User: The target is a UspA domain protein from Natronomonas.

Target sequence: MYDDILVPTDGGEQMEEVIDQAVAIAADRGATLHGISVIDKGVFLTLDEHLKDAVEEELTTEAQEAVDELSAAADDADLESEAVVRRGRPGEEIRAYADEVGADLIVMGTRGADSHERRMLGSVSQDVVTESTLPVLVIPLEDD

Starting minibinder sequence: SIEYIDLPEGMSVARMSQIIVDAIFRFLREGYAILQNRSRTSVTLYAYNPKTLRVRKTIIFRLPKGVNLN

The predicted pose of the binder on its target:
């Protein structure tokens, strides 16, 4: 029985489907939803110094909007939820937060914002699938 | 249906992981949601229809003795 479900979200356009599935599972089981969005610090390694502050601000806004979407969906379904924004390596932060909240299941999508048809499993999802000790539910993205 | 795949002794952890990821990729392209569950001796993929939530296919990868994928 799942009591605490972790939903990593990157704010991608397909997160609505992932959130819908996580909410359905949580509602069926009476579970608490835990959202996490991770600002990948690796992005800054390739940026010019004069761009770093502006990009960090935008990424923070996007990350907060992403977790707010999960929280709003949970509220609409009368589910308990919490959410955080973290900074670091996405796979590492997701695993650490899963441990912090005692998550029993990770529910995530298949790809990031720049992926297309032949790359159904993005690097963060692949890292979570290969490194997680928890059950991981991967939700397919719609074609077309 | 249930399929069992014995991962051979001597195969690298990275290759074992890629085989599992490739299987997940194939199921996702077919429209299945995938639940991956790990144990000490196996990695199980449950492929199910996300609309009905019923399991349609299962692959059980049996790990060689002493192998830890983490």
């Amino acid at each position: 029985m799942y009591d605490d479900i972790l939903v990593p979200t990157d704010g991608g356009e397909q997160m609505e489907e992932v959130i819908d599935q996580a909410v359905a599972i949580a509602a069926d089981r009476g579970a608490t939803l835990h959202g996490i969005s991770v600002i990948d610090k690796g992005v800054f390694l390739t940026l010019d110094e004069h761009l770093k502050d502006a990009v960090e601000e935008e990424l923070t806004t996007e990350a907060q909007e992403a977790v707010d979407e999960l929280s709003a969906a949970a509220d609409d379904a009368d589910l308990e939820s919490e959410a955080v924004v973290r900074r670091g390596r996405p796979g590492e932060e997701i695993r650490a937060y899963a441990d912090e909240v005692g998550a029993d299941l990770i529910v995530m999508g298949t790809r990031g914002a720049d992926s297309h048809e032949r790359r159904m499993l993005g690097s963060v999802s692949q890292d979570v699938v290969t490194e997680s000790t928890l059950p991981v539910l991967v939700i397919p993205l719609e074609d077309d | 249906s249930i399929e069992y795949i014995d991962l051979p002794e001597g195969m690298s952890v990275a290759r074992m992981s890629q085989i599992i990821v490739d299987a997940i990729f194939r199921f996702l392209r077919e429209g299945y949601a995938i639940l991956q569950n790990r144990s000490r001796t196996s990695v199980t993929l449950y492929a199910y229809n996300p609309k009905t939530l019923r399991v349609r296919k299962t692959i059980i990868f049996r790990l060689p003795k002493g192998v830890n994928l983490n």

All structures and changes in binding here come from computation, not measurement. What does Leu35Phe do in the binder?

Reply: Leu35Phe is predicted to be very harmful. Leu35, on the binder's second strand, rests against the target's Pro135 and Leu137, and with phenylalanine there is no reliable model of the complex. The ring may be too bulky for this spot. The starting design remains the reference for comparison.

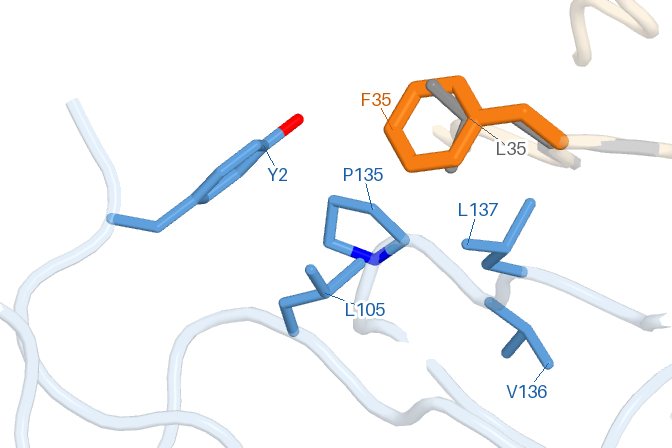
Leu35Phe, with the old side chain in gray, the new one in orange, and target residues including Pro135 and Leu137 in blue. Dashes in these pictures mark polar contacts in a single prediction; only those that persist from model to model count as bonds in the text.

User: What about Phe25Asn, in the first helix?

Reply: Phe25Asn is predicted to improve binding greatly. Phenylalanine lies against the target's loop residues Arg119 and Met120. Asparagine touches Met120 and Leu121 and hydrogen bonds to the Leu121 backbone, while the binder's Ile24 also comes to meet Leu121. A small polar side chain probably lets the helix settle against this loop while satisfying a backbone group. This design becomes the reference.

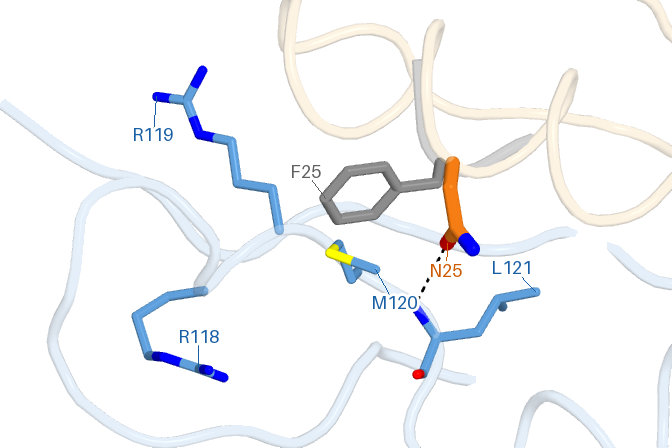
Phe25Asn beside the target's Arg119, Met120 and Leu121.

User: How does Ile34Asp fare on the second strand?

Reply: Ile34Asp is expected to hurt badly. The binder's Ile34 pairs with the target's Val138 through a hydrogen bond between backbones, and the aspartate design cannot be placed on the target with confidence. Aspartate is charged and a poor strand former, so it may undermine that pairing. Isoleucine stays.

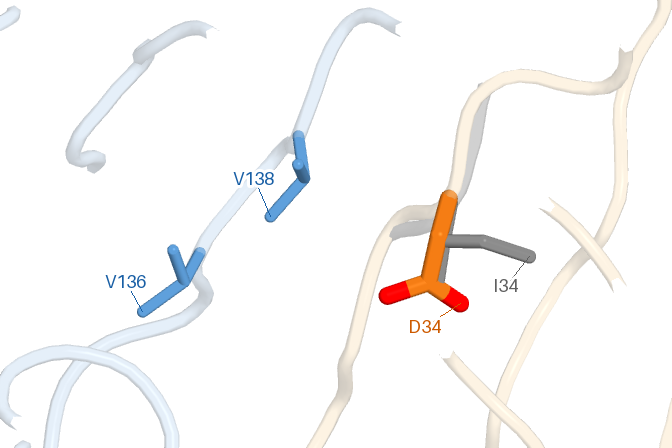
Ile34Asp, overlaid on the reference's pose, with the target's Val136 and Val138.

User: And Arg29Gln, in the first helix?

Reply: Arg29Gln is predicted to be harmless, with no real gain either. Glutamine keeps the contact with the target's Met120 but loses the hydrogen bond from the binder's backbone to the target's Arg119, which suggests that this bond adds little. The reference keeps arginine.

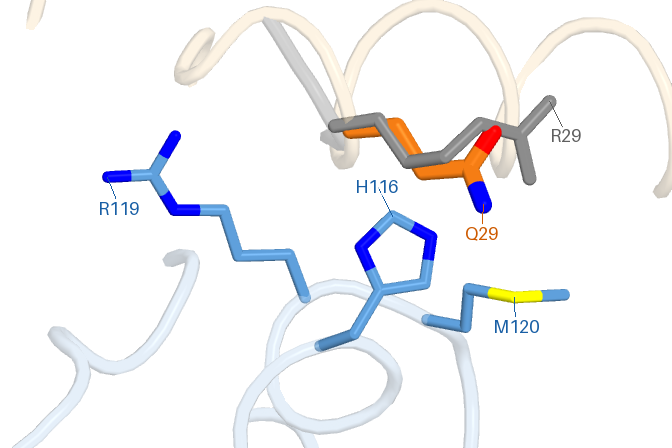
Arg29Gln near the target's His116, Arg119 and Met120.

User: What happens with Ile34Met and Leu35Val together?

Reply: The pair is expected to reduce affinity sharply. Binder residue 34 still bonds to the backbone of the target's Val138, and residue 35 still touches the target's Leu137, so the contacts do not explain the drop. Neither substitution can be singled out, and neither is kept.

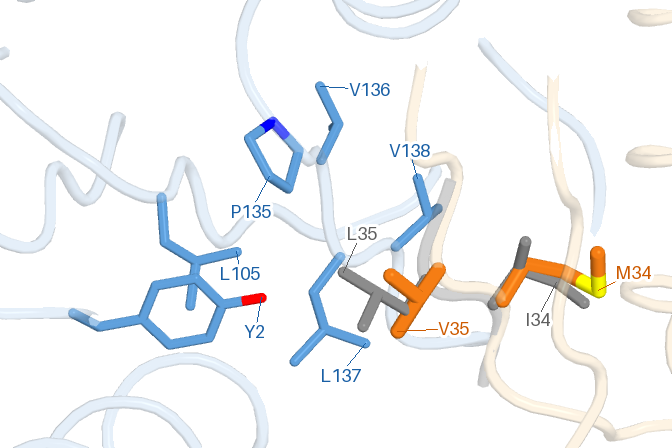
Ile34Met and Leu35Val opposite the target's Pro135, Val136, Leu137 and Val138.

User: And Gly31Gln with Leu35Ile?

Reply: This design is predicted to impair binding. In a binder loop, Gly31 only grazes the target's Arg119 and Pro140, and glutamine adds equally faint contacts with Leu141 and Glu142. Ile35 meets the target's Leu137 as leucine does, but the binder's Asn25 no longer nestles against the target's Leu121. Losing glycine's flexibility or changing the branching at position 35 could shift the fit. Both are left behind.

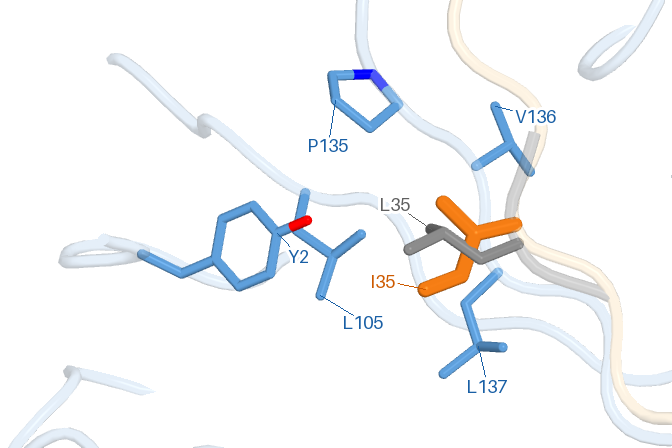
Leu35Ile among target residues including Leu105, Pro135 and Leu137.

User: What do Ile34Thr and Arg38Ala do?

Reply: Together they are predicted to be very harmful. Thr34 preserves the backbone pairing with the target's Val138. Arg38, on the same binder strand, hydrogen bonds to the backbone of the target's Val129 and Thr130 and leans on Thr130, whereas alanine makes no lasting contact. That loss is a plausible cause, though threonine may contribute. The reference is unchanged.

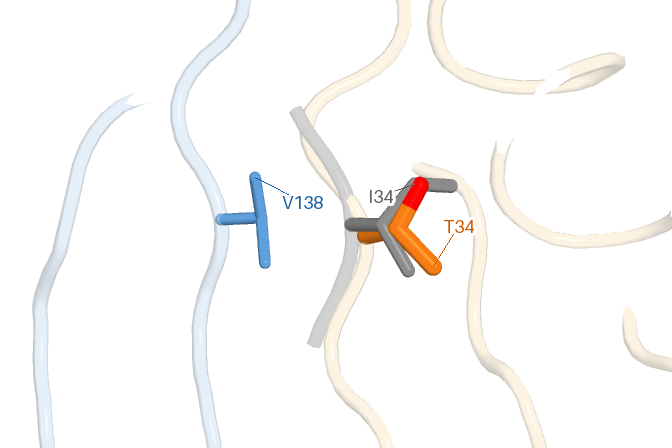
Ile34Thr next to the target's Val138.

User: How does Asn25Tyr compare with the reference?

Reply: Asn25Tyr is expected to hurt a great deal. Tyrosine touches the target's Met120 but gives up both the packing and the backbone hydrogen bond with Leu121. A new contact between the binder's Gln36 and the target's Val129 does not compensate. As with phenylalanine, a large ring seems ill suited to this loop, and asparagine stays.

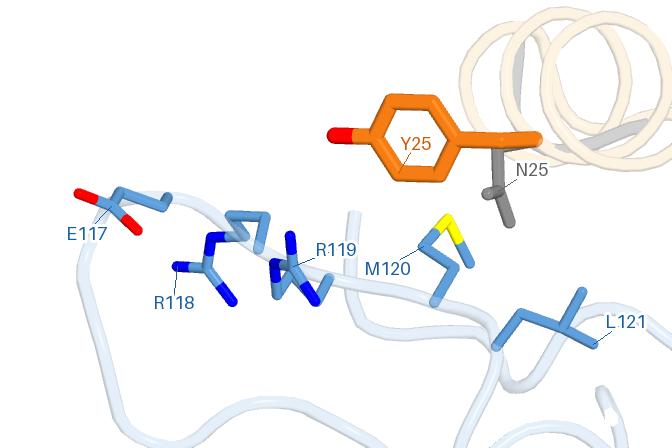
Asn25Tyr along the target loop from Glu117 to Leu121.

User: What about Gln36Arg, on the second strand?

Reply: Gln36Arg is expected to leave affinity about the same. Both residues pair with the backbone of the target's Val136 and hydrogen bond to that of Val129. Arginine also lies against Val129 and reaches the backbone of the target's Ser132 and Leu134, but the binder's Arg38 loses its own bond to Val129. The gains and the loss may cancel, and glutamine is retained.

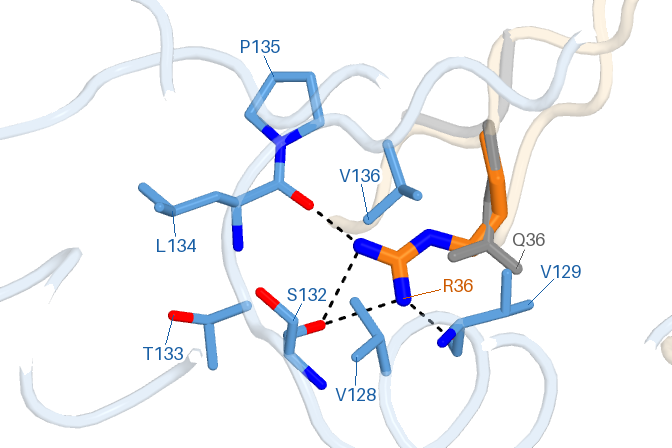
Gln36Arg with target residues including Val129, Ser132, Leu134 and Val136.

User: And Asn25Met?

Reply: Asn25Met is predicted to be harmful, though less so than tyrosine. Methionine touches the target's Leu121, but lacks the hydrogen bond to its backbone and the contact with Met120. The binder's Ile24 and Leu28 also lose touch with Leu121, so asparagine's bond may hold that loop where its neighbors can reach it. Asn25 is kept.

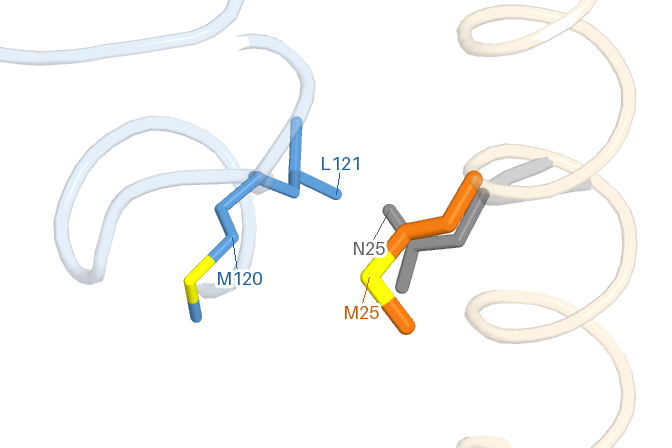
Asn25Met beside the target's Met120 and Leu121.

User: What does Ile24Lys do, one residue earlier in the helix?

Reply: Ile24Lys is predicted to impair binding severely. Isoleucine makes a hydrophobic contact with the target's Leu121, and with lysine no trustworthy bound arrangement emerges. Placing a charge against that nonpolar side chain is probably costly. The reference keeps Ile24.

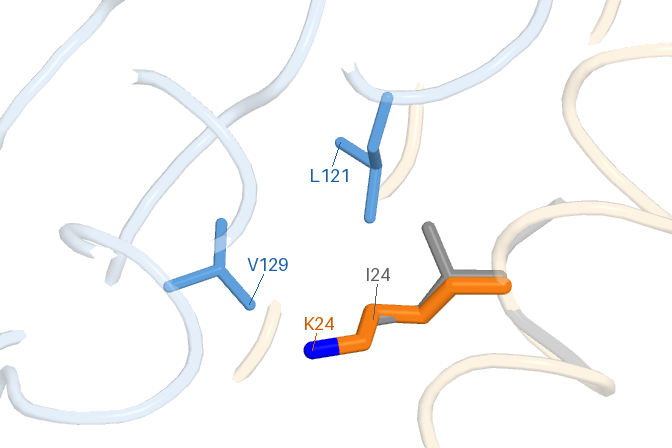
Ile24Lys with the target's Leu121 and Val129.

User: How about Ile34Ser?

Reply: Ile34Ser is expected to reduce affinity. Serine touches the target's Leu137, but the backbone hydrogen bond with Val138 is gone. Serine favors a strand less than isoleucine does, which may loosen the pairing: a side chain can matter even where the bond belongs to the backbone. The substitution is dropped.

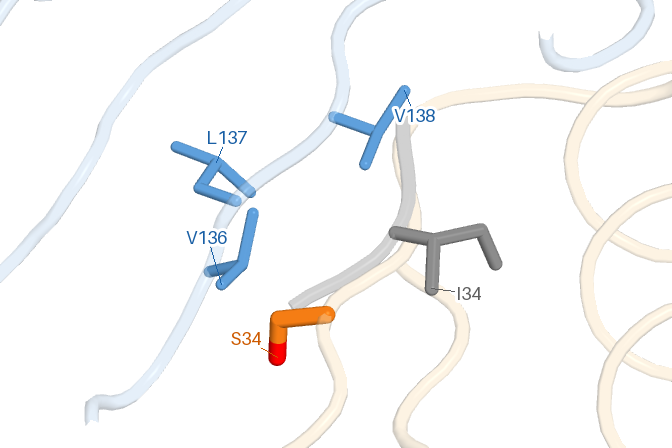
Ile34Ser across from the target's Val136, Leu137 and Val138.

User: What comes of Ser17Lys with Ile34Val?

Reply: This combination is predicted to be helpful. In the reference, Ser17 of the first helix has no stable contact with the target, while lysine rests on the target's Thr130 and forms a salt bridge with Glu131. Val34, beta-branched like isoleucine, maintains the pairing with the target's Val138. The salt bridge is a plausible contributor, but neither substitution is seen alone. Both enter the new reference.

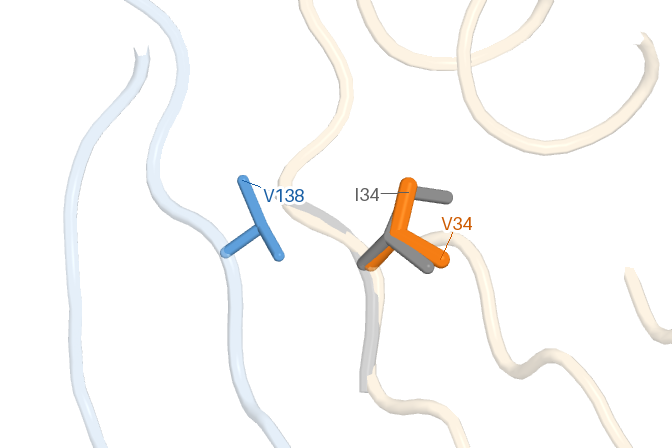
Ile34Val next to the target's Val138.

User: And Asn25Trp with Leu28Glu, both in the first helix?

Reply: These two are expected to hurt severely. Tryptophan leaves the target's Met120 and Leu121 for Thr110, Ser125, Gln126, Val129 and Val138, with a hydrogen bond to Gln126. The binder's Leu28 sits among the target's Thr110, Arg119, Met120, Leu121, Val138 and Pro140; glutamate keeps only Thr110 and Pro140 and bonds to the Leu141 backbone. The binder's Ile24 and Arg29 also lose contacts with the target loop. The bulky ring, the charge in a largely nonpolar site, or both may displace the helix. Neither is carried forward.

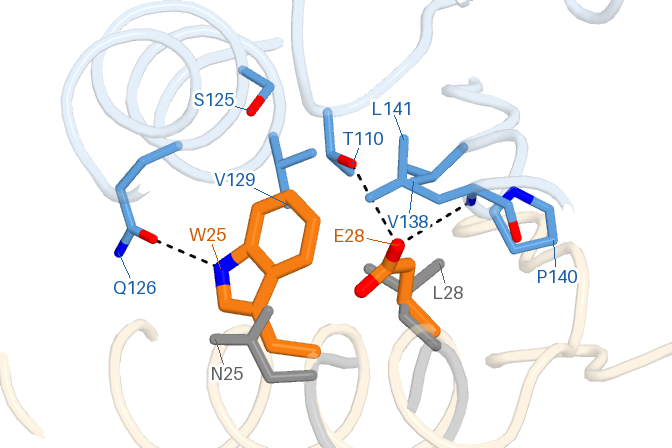
Asn25Trp and Leu28Glu with target residues including Thr110, Gln126, Val138 and Pro140.

User: What about Val34Tyr with Asn70Tyr?

Reply: The design is predicted to be very harmful to binding. Tyr34 lies over the target's Pro135, Val136 and Leu137 but loses the backbone bond with Val138. At the binder's C-terminus, Asn70 bonds to the backbone of the target's Glu131 and touches Thr133, whereas tyrosine simply rests on Thr130 and Glu131. The binder's Arg38 and Pro50 lose their hydrogen bonds to the target too. The new packing apparently cannot replace those bonds, though each tyrosine's share is unclear. The reference stands.

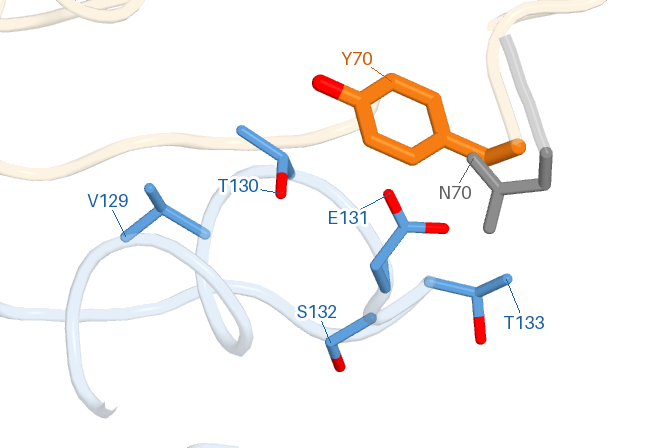
Asn70Tyr near the target's stretch from Val129 to Thr133.

User: How does Tyr48Leu do, on the third strand?

Reply: Tyr48Leu is expected to enhance affinity. Tyrosine presses against the target's Leu137, which leucine hardly reaches. However, the binder's Pro50 now meets the target's Pro140, and its Leu53 meets the target's Ile25. The smaller side chain may let the adjoining binder loop settle closer. This design becomes the reference.

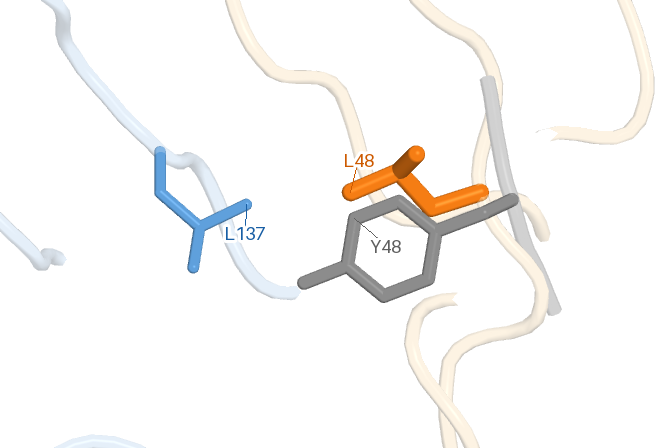
Tyr48Leu beside the target's Leu137.

User: And Arg29Lys with Pro50Ala?

Reply: The pair is predicted to be neutral. Lys29 keeps the hydrogen bond from its backbone to the target's Arg119 and adds a contact with Met120. In the binder's loop, Ala50 reproduces proline's backbone bond to the target's Gln21 and its contact with Pro140. With so much preserved, little change makes sense. Neither is adopted.

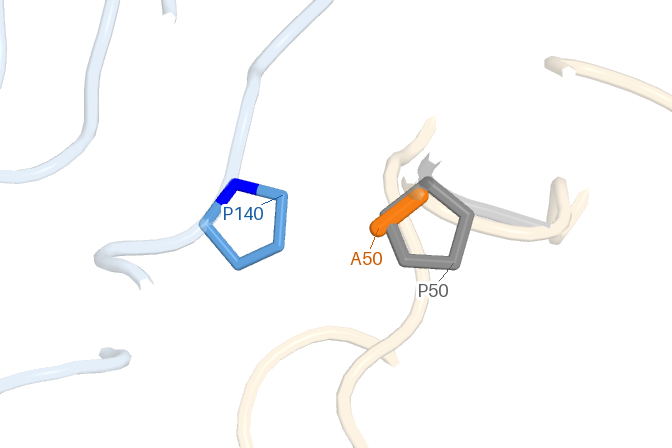
Pro50Ala next to the target's Pro140.

User: What does Gln36Ile do?

Reply: Gln36Ile is expected neither to help nor to hurt. Isoleucine keeps the backbone pairing with the target's Val136 and trades the hydrogen bond to Val129 for nonpolar contact with both valines. The binder's Asn25, Arg38 and Asn70 give up contacts with the target's Leu121, Val129 and Thr133, respectively, which the new packing may offset. Glutamine stays.

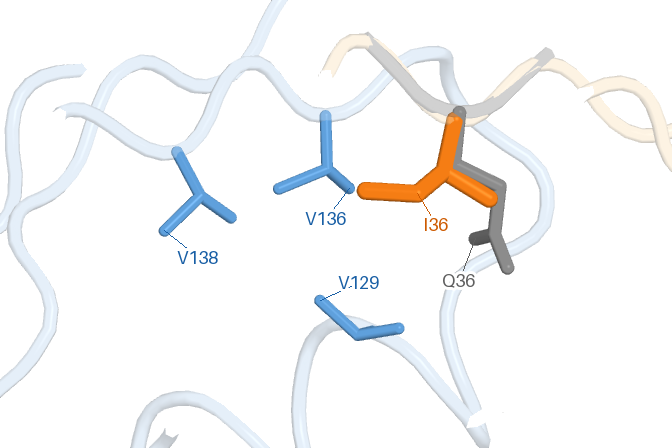
Gln36Ile with the target's Val129, Val136 and Val138.

User: Which design is best overall?

Reply: It is the one carrying Ser17Lys, Phe25Asn, Ile34Val and Tyr48Leu. It is predicted to bind far better than the start, and its interface is modelled with confidence.

Its sequence is: SIEYIDLPEGMSVARMKQIIVDAINRFLREGYAVLQNRSRTSVTLYALNPKTLRVRKTIIFRLPKGVNLN

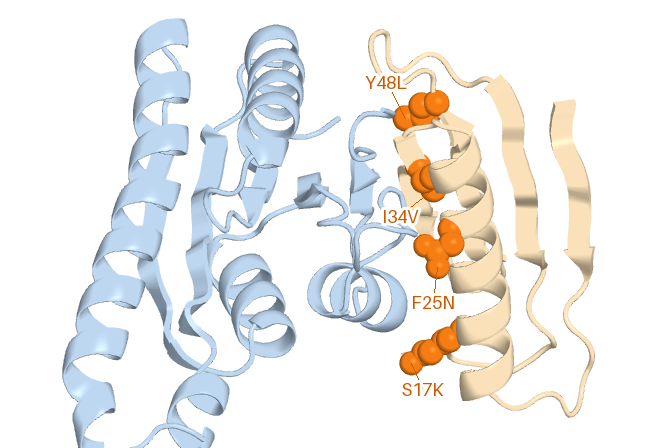
The whole final complex, with the target in pale blue, the binder in pale orange, and side chains that differ from the start as orange spheres.

User: What does this target want from a binder?

Reply: The predictions favor a binder strand whose positions 34 and 36 pair with the backbone of the target's Val138 and Val136. Position 34 does best with a nonpolar, beta-branched isoleucine or valine, and position 35 with leucine against the target's Leu137. Position 36 accepts glutamine, arginine or isoleucine.

On the binder's helix, they favor a small hydrogen-bonding asparagine at 25, with hydrophobic Ile24 and Leu28 gathered around the target's Leu121. The binder's Lys17, Arg38 and Asn70 supply polar contacts to the target from Val129 to Glu131, although the evidence for these and for Leu28 comes only from paired substitutions. Leucine is preferred to tyrosine at binder position 48, while 29 and 50 tolerate the changes tried.

The predictions argue against aromatic rings at binder positions 25 and 35, methionine at 25, lysine at 24, and aspartate or serine at 34. A charge at 28 or the removal of Arg38 also looks risky.